# Mutating a minibinder against a bacterial putative nucleic acid-binding protein

The starting design was a 63-residue minibinder that met its target, a putative nucleic acid-binding protein from bacteria, with an N-terminal loop and two helices. All structures and binding effects here are predictions, not measurements, and may be mistaken.

Target: MNIIVDTSIVLAVALEEPEKTAIVEHTSGADISAPEVLTFEIGNALSAMCRRRQLSPEQVLAVHTVTQQIPIRLLSIDITGALNIALKFNIYAYDAYFLECAHTHGHPLMTLDRRMREVAAEMGIEVLE

Starting binder: QNIYWLFEGADRETLETAAKLYKMLLERAEAEDEENGDDSEEARARRARLQEAYDYYMSLLAQ

Predicted starting complex, target first:
Amino acid sequence: MNIIVDTSIVLAVALEEPEKTAIVEHTSGADISAPEVLTFEIGNALSAMCRRRQLSPEQVLAVHTVTQQIPIRLLSIDITGALNIALKFNIYAYDAYFLECAHTHGHPLMTLDRRMREVAAEMGIEVLE
Amino acid sequence: QNIYWLFEGADRETLETAAKLYKMLLERAEAEDEENGDDSEEARARRARLQEAYDYYMSLLAQ
Repeated sequence: MNIIVDTSIVLAVALEEPEKTAIVEHTSGADISAPEVLTFEIGNALSAMCRRRQLSPEQVLAVHTVTQQIPIRLLSIDITGALNIALKFNIYAYDAYFLECAHTHGHPLMTLDRRMREVAAEMGIEVLE
Repeated sequence: QNIYWLFEGADRETLETAAKLYKMLLERAEAEDEENGDDSEEARARRARLQEAYDYYMSLLAQ
């Protein structure tokens, strides 16, 4: 079973958020995949957390190191297809990259973002709880 | 089953970084909870998860 995860899933695991146990259980024995942009999105999210004083600079660098060791298969995406999704559903392109990835590869999506879950359902993408 | 995603192929340096991370996060949570007087079940659970993560990586380093 292949599962597409977004940045929210990766960070919830790395930061030991309350959702981690359920995420690990639901991904047990699955192959974890994401679009290549995930690596940049992790950097953006960590930088934003540091600006909000949720993490120190040292903590940001350590979390980044931890996330790099998570075995995630990086997939190419169709940017035009993703832009069509972003325009149709009025969402940011970065969210659309994950939705396009799940749709094109026929894999379920796991995300903590409510809006992404809503758009995935409208697109017929299976959303893992 | 392994509930910590990091374990396959992790070298010792990575395990040390992970242990250090969770120690730092735990110490921060403890300080903030003490300063705010927060001893709720949610605060205790967060500290417990961070402690468990730290202990796990330390146990791997002890092997």

In the binder's loop, I3, Y4, W5 and L6 covered a largely hydrophobic target surface that included V13, V24, V66 and I70. Helix 1 ran along the target helix spanning E58 to Q69, with binder L21 against target A62, V63 and V66. Helix 2 rested on the target's E16 loop.

Each round mutated the parent sequence, the best design up to that point, and was compared with it. Mutations always refer to the binder.

## Round 1: K20R/R49K

K20R/R49K left computed binding about the same, and the parent was kept. In helix 1, arginine preserved the salt bridge to target E58, as another long cation might. In helix 2, R49 had hydrogen-bonded to the backbone of target E16 and lain against P18, whereas lysine only grazed E16 and T21. That loss carried no apparent net cost here.

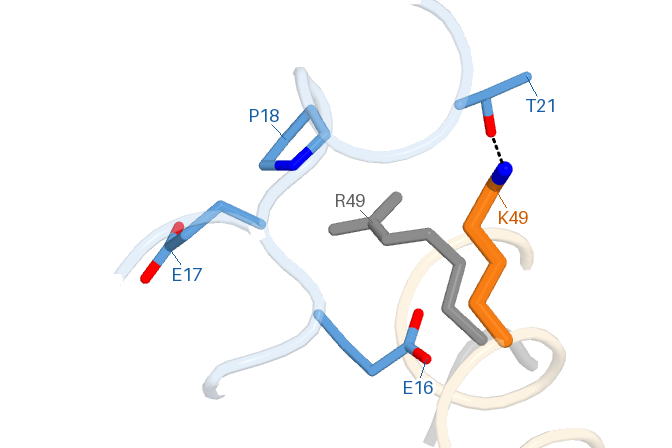
R49K near target E16, E17, P18 and T21, with the old side chain gray, the new one orange and target residues blue. The close-ups each come from a single predicted structure, whose polar contacts are dashed; some don't hold up in repeat predictions, and the text doesn't count them.

## Round 2: Y4Q/L25V

Y4Q/L25V was expected to hurt binding badly. Y4 in the loop had leaned on target K20, and L25 in helix 1 on target Q59, but the variant could not be placed reliably. Losing an aromatic ring could have mattered, as could valine's shorter reach and poorer fit in helices.

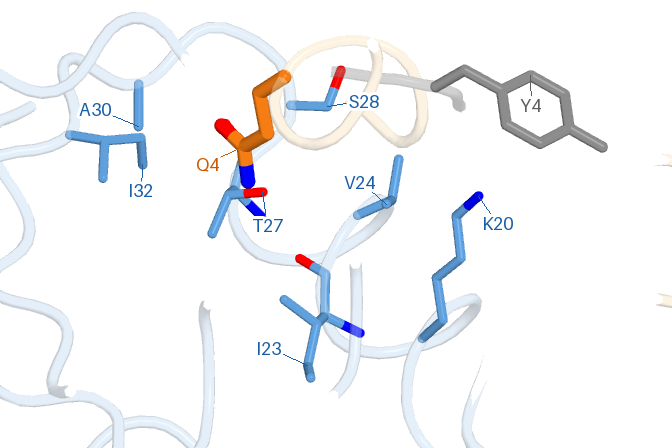
Y4Q, laid onto the earlier pose, near target K20, I23, V24 and T27.

## Round 3: L6K/L25P

With L6K/L25P, computed binding went down sharply. The leucines had touched target V66 and Q69 from position 6 and Q59 from position 25, and no clear pose remained. Lysine brought charge to a partly hydrophobic patch, and proline probably disrupted helix 1.

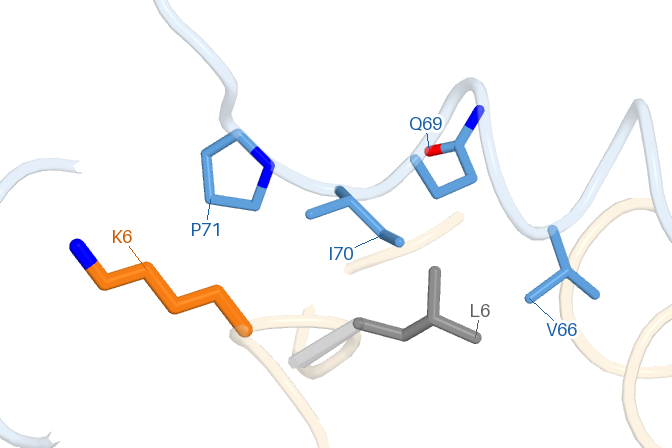
L6K beside target V66, Q69, I70 and P71.

## Round 4: W5V/R49Y

W5V/R49Y was expected to reduce affinity, and its placement was uncertain. W5 had spanned target V13, I23, T27 and I70, more surface than valine could plausibly cover. Tyrosine also removed the positive charge beside target E16, so either mutation could have been responsible.

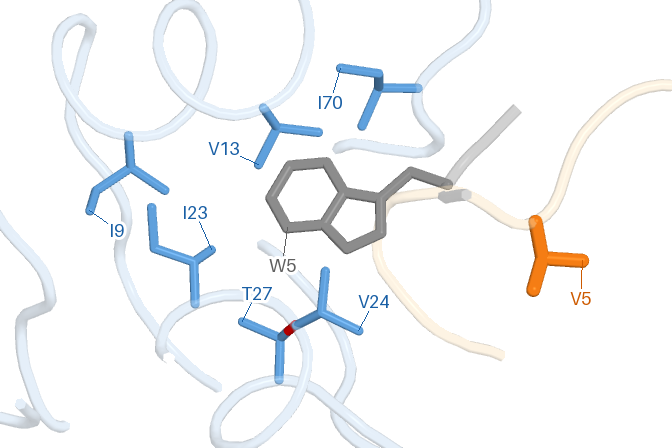
W5V among target V13, I23, T27 and I70.

## Round 5: L6Y/L50F

Computed binding went up with L6Y/L50F, which became the parent sequence. L6 had contacted target V66 and Q69, while Y6 lay across Q69, I70 and P71. In helix 2, F50 kept leucine's contact with target E16. Binder I3 also took up target V13 and I70, as W5 left V13, I23 and T27. Broader aromatic surfaces may have packed better, though neither mutation was tested alone.

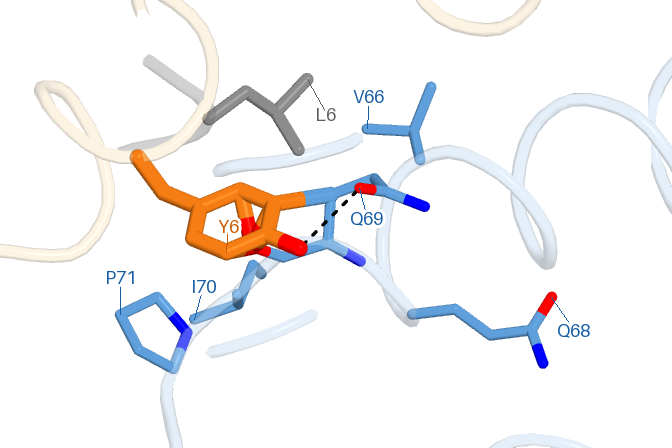
L6Y beside target V66, Q69, I70 and P71.

## Round 6: Y6L/F50E

Y6L/F50E was expected to reduce affinity greatly, and it gave no dependable pose. The rings that had met target Q69 to P71 and E16 were both gone. With L6 restored, the variant differed from the starting design only in E50. That points to repulsion between this glutamate and target E16 as a likely contributor.

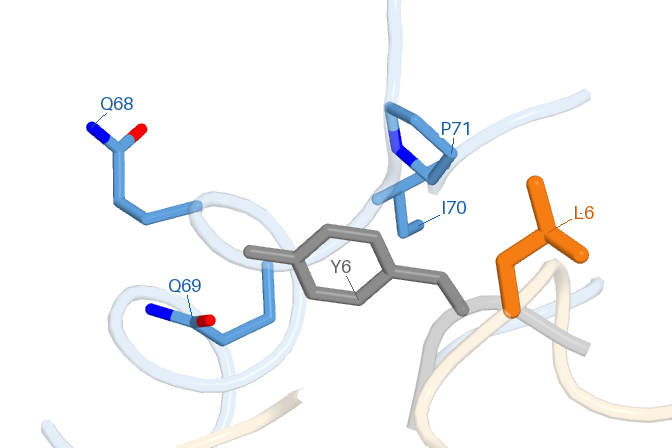
Y6L near target Q69, I70 and P71.

## Round 7: A10H/R49K

A10H/R49K sent computed binding far down, leaving the binder's position unresolved. A10 in the loop had only brushed target Q69, while R49 had hydrogen-bonded to the backbone of target E16 and lain along E16 to P18. Since R49K was tolerated in round 1, the bulkier histidine or the changed background may explain the drop.

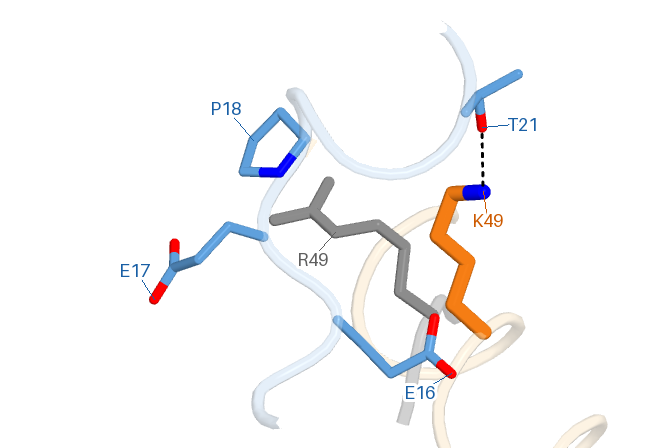
R49K beside target E16, E17 and P18.

## Round 8: A18W/M24N

A18W/M24N, both in helix 1, was expected to hurt. Where alanine had scarcely reached target V66, W18 met V66 and I70 and hydrogen-bonded to Q69. N24 traded methionine's packing on target E58 and Q59 for a hydrogen bond to Q59. The pose shifted, however, and binder I3 and T17 lost contacts. The large indole may have displaced packing that was already useful.

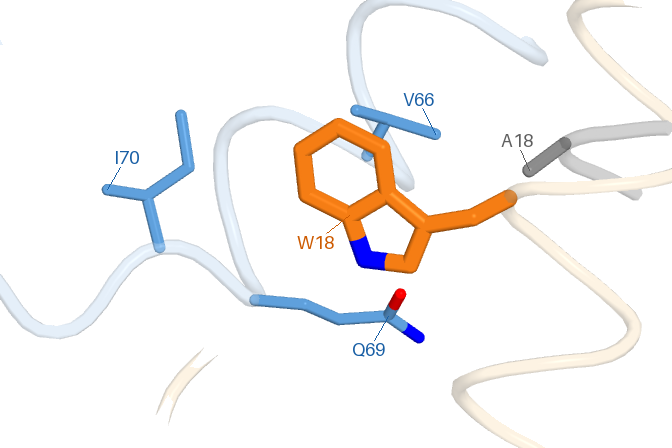
A18W against target V66, Q69 and I70.

## Round 9: Y6F/T14I

Y6F/T14I made little difference to computed binding and was not retained. I14 in helix 1 touched target Q69 just as threonine had. F6 lost tyrosine's steady contacts with target Q69, I70 and P71, so the contacts do not explain the unchanged result.

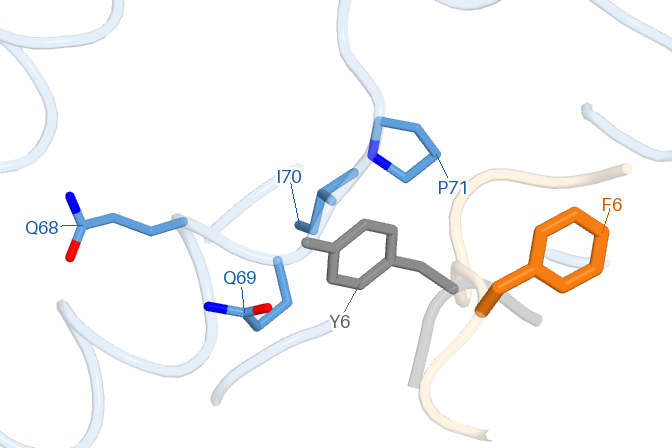
Y6F near target Q69, I70 and P71.

## Round 10: Y4F/L21I

Y4F/L21I was expected to hurt severely, and no convincing pose emerged. Y4 had rested on target K20 and V24, and L21 on Q59, A62 and V63. Isoleucine branches closer to the backbone than leucine and may have fitted poorly between the helices, although loss of the Y4 hydroxyl could also have contributed.

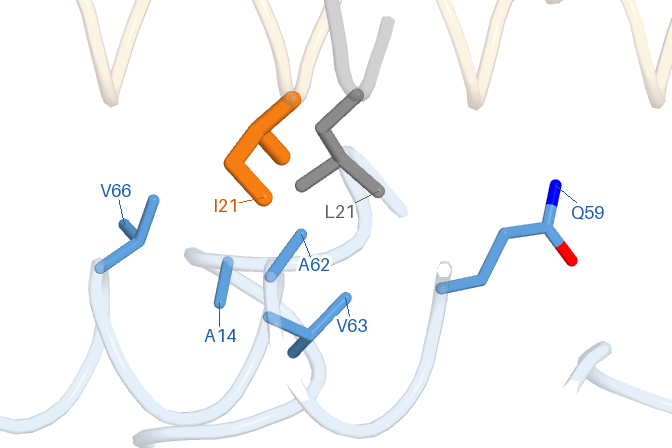
L21I facing target Q59, A62, V63 and V66.

## Round 11: N2R/I3V

Computed binding held roughly level with N2R/I3V, so the parent stayed. R2 gave up asparagine's contacts with target T27 and S28. Position 3 left target V13 and I70 and made a backbone hydrogen bond to target K20, while binder W5 moved onto target I9, V10 and V13. The loop seemed able to exchange one arrangement for another.

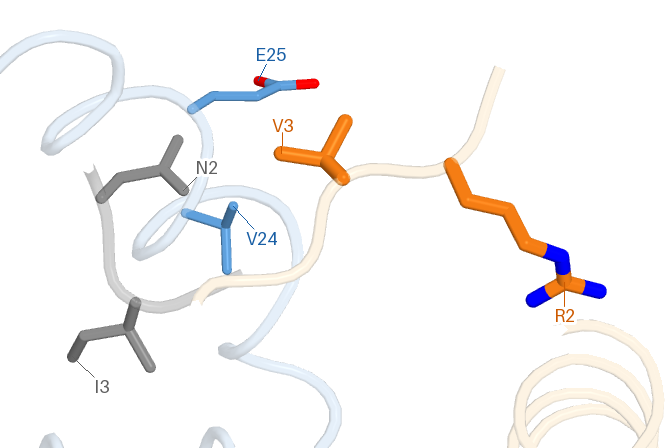
N2R/I3V near target V24 and E25, with the old binder laid onto the new pose.

## Round 12: F7I/L21Y

For F7I/L21Y, computed binding went down steeply and the pose was uncertain. F7 in the loop had contacted target Q69. Tyrosine may have been too large for the space L21 filled against target Q59, A62 and V63. Together with round 10, this suggested a preference for leucine's shape, without isolating it.

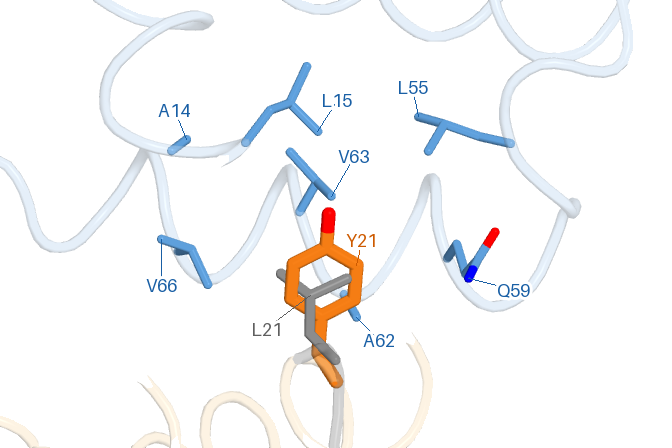
L21Y among target L55, Q59, A62, V63 and V66.

## Round 13: I3Q/F7L

I3Q/F7L was expected to enhance affinity substantially and became the parent sequence. Position 3 left target V13 and I70, with glutamine touching V24 and hydrogen-bonding through its backbone to target K20. L7 kept the contact with target Q69. Binder Y6 gained packing and a hydrogen bond with target K20, and W5 reached target P71, although Y4 lost its packing. V3 had made a similar backbone bond without benefit, so the wider loop rearrangement is the likelier explanation.

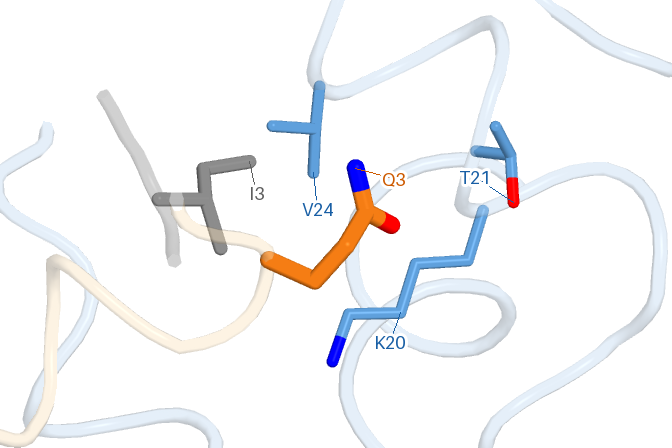
I3Q near target K20, T21 and V24, with the old binder laid onto the new pose.

## Round 14: Y6A/A18M

Y6A/A18M was expected to weaken binding greatly. Y6 had bridged target V13, K20, Q69 and I70, but alanine only skimmed P71. M18 gained contacts with target V66 and Q69, while binder L21 lost target Q59. Removing the ring probably emptied an important space, and added bulk at position 18 may also have interfered.

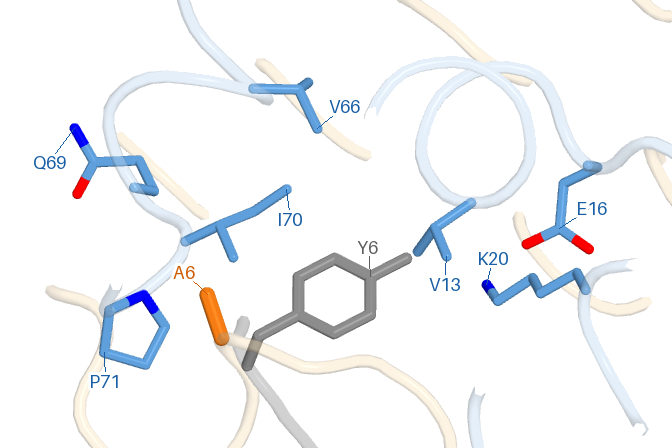
Y6A among target V13, K20, Q69, I70 and P71.

## Round 15: Q3K/R28Q

Q3K/R28Q was expected to help and was carried forward as the parent. K3 kept the backbone bond to target K20 but left V24. In helix 1, Q28 retained hydrogen bonds to target Q59 and the Q54 backbone, while giving up arginine's bond to the R53 backbone. The contacts alone do not explain the gain, though a neutral amide may suit the neighborhood of positively charged target R53.

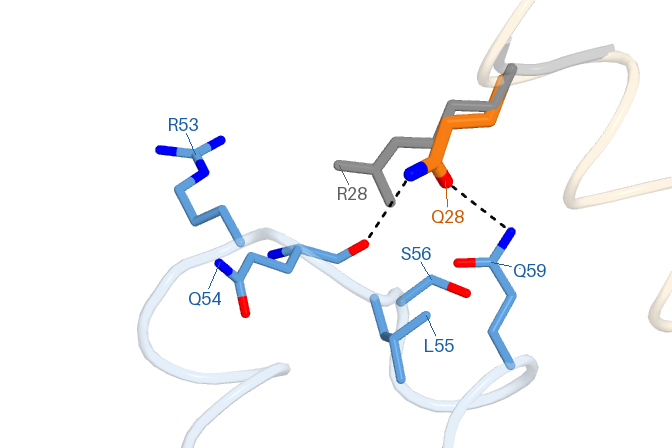
R28Q beside target R53, Q54 and Q59.

## Round 16: Q1N/K3Q

Computed binding went down heavily with Q1N/K3Q. Position 1 had no lasting target contact before or after. Position 3 lost its backbone bond to target K20, and binder Y6 lost target V13, K20 and Q69. Q3 had served well in round 13, so the loop's arrangement apparently depended on more than that residue.

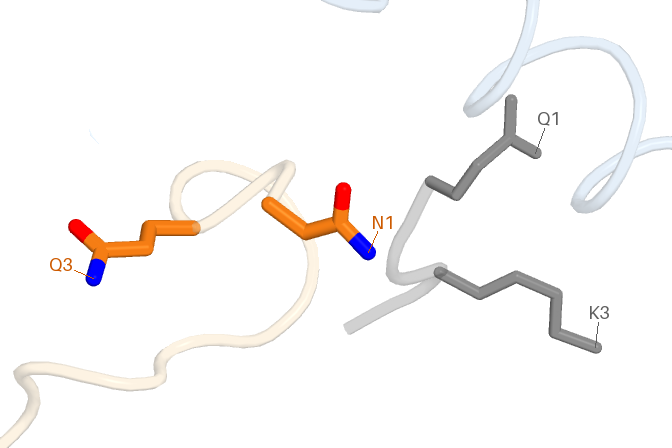
Q1N/K3Q, with the old binder laid onto the new pose and no target residue close enough to be drawn.

## Round 17: Y4H/L7F

Y4H/L7F was expected to reduce affinity by a wide margin. H4 hydrogen-bonded to target K20, which tyrosine had only grazed, but F7 lost leucine's contact with target Q69. Binder W5 moved onto target I9, V13 and I23. The result was consistent with leucine suiting this loop arrangement, although histidine could share the blame.

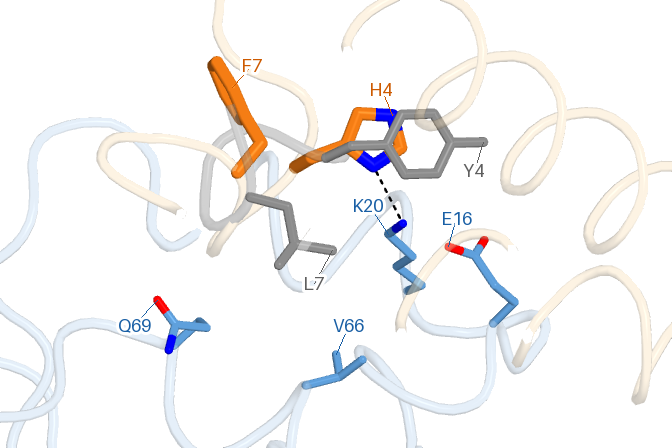
Y4H/L7F near target E16, K20, V66 and Q69.

## Round 18: R49K/A53L

R49K/A53L brought a large fall in computed binding. Both helix 2 positions still touched target E16, but K49 lost arginine's hydrogen bond to the E16 backbone and its contacts with E17 and P18. The pose shifted, and binder K3 and Y6 lost their bonds to target K20. The larger L53 may have pushed the binder out of place, with lysine less able to anchor it.

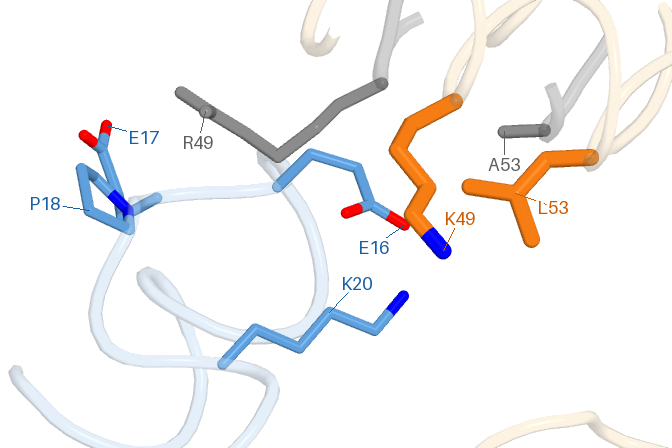
R49K/A53L beside target E16, E17, P18 and K20.

## The final design

The best design came from round 15 and carried I3K/L6Y/F7L/R28Q/L50F relative to the start. Its computed binding was far stronger than the starting design's, and its interface was predicted with confidence.

Final binder: QNKYWYLEGADRETLETAAKLYKMLLEQAEAEDEENGDDSEEARARRARFQEAYDYYMSLLAQ

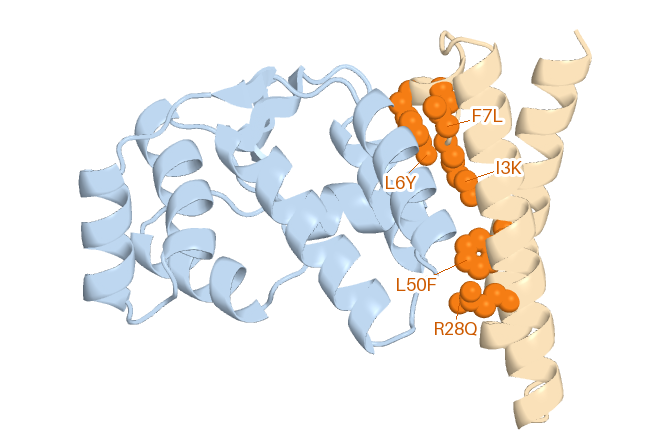
The final complex, with the target pale blue, the binder pale orange and side chains that differ from the start as orange spheres.

## What this target wants from a binder

In the binder's loop, the predictions favored tyrosine at position 6, covering target V13, Q69 and I70 and hydrogen-bonding to target K20. Around it sat W5 against target I32 and P71, L7 against Q69, and K3 bonded through its backbone to target K20.

Along helix 1, they favored L21 against target Q59, A62 and V63, flanked by T17 and M24, with a small alanine at position 18. Polar anchors completed this face: a cation at position 20 for target E58, Y22 for the backbone of target A14, and Q28 for target Q54 and Q59. On helix 2, the favored set was R49, a hydrophobic F50 and a small A53 around target E16.

The predictions argued against negative charge at position 50, proline within helix 1, replacing L21, shrinking W5 or Y6 to small side chains, and adding bulk at positions 10, 18 or 53. Because mutations came in pairs, these preferences remain inferences about each position.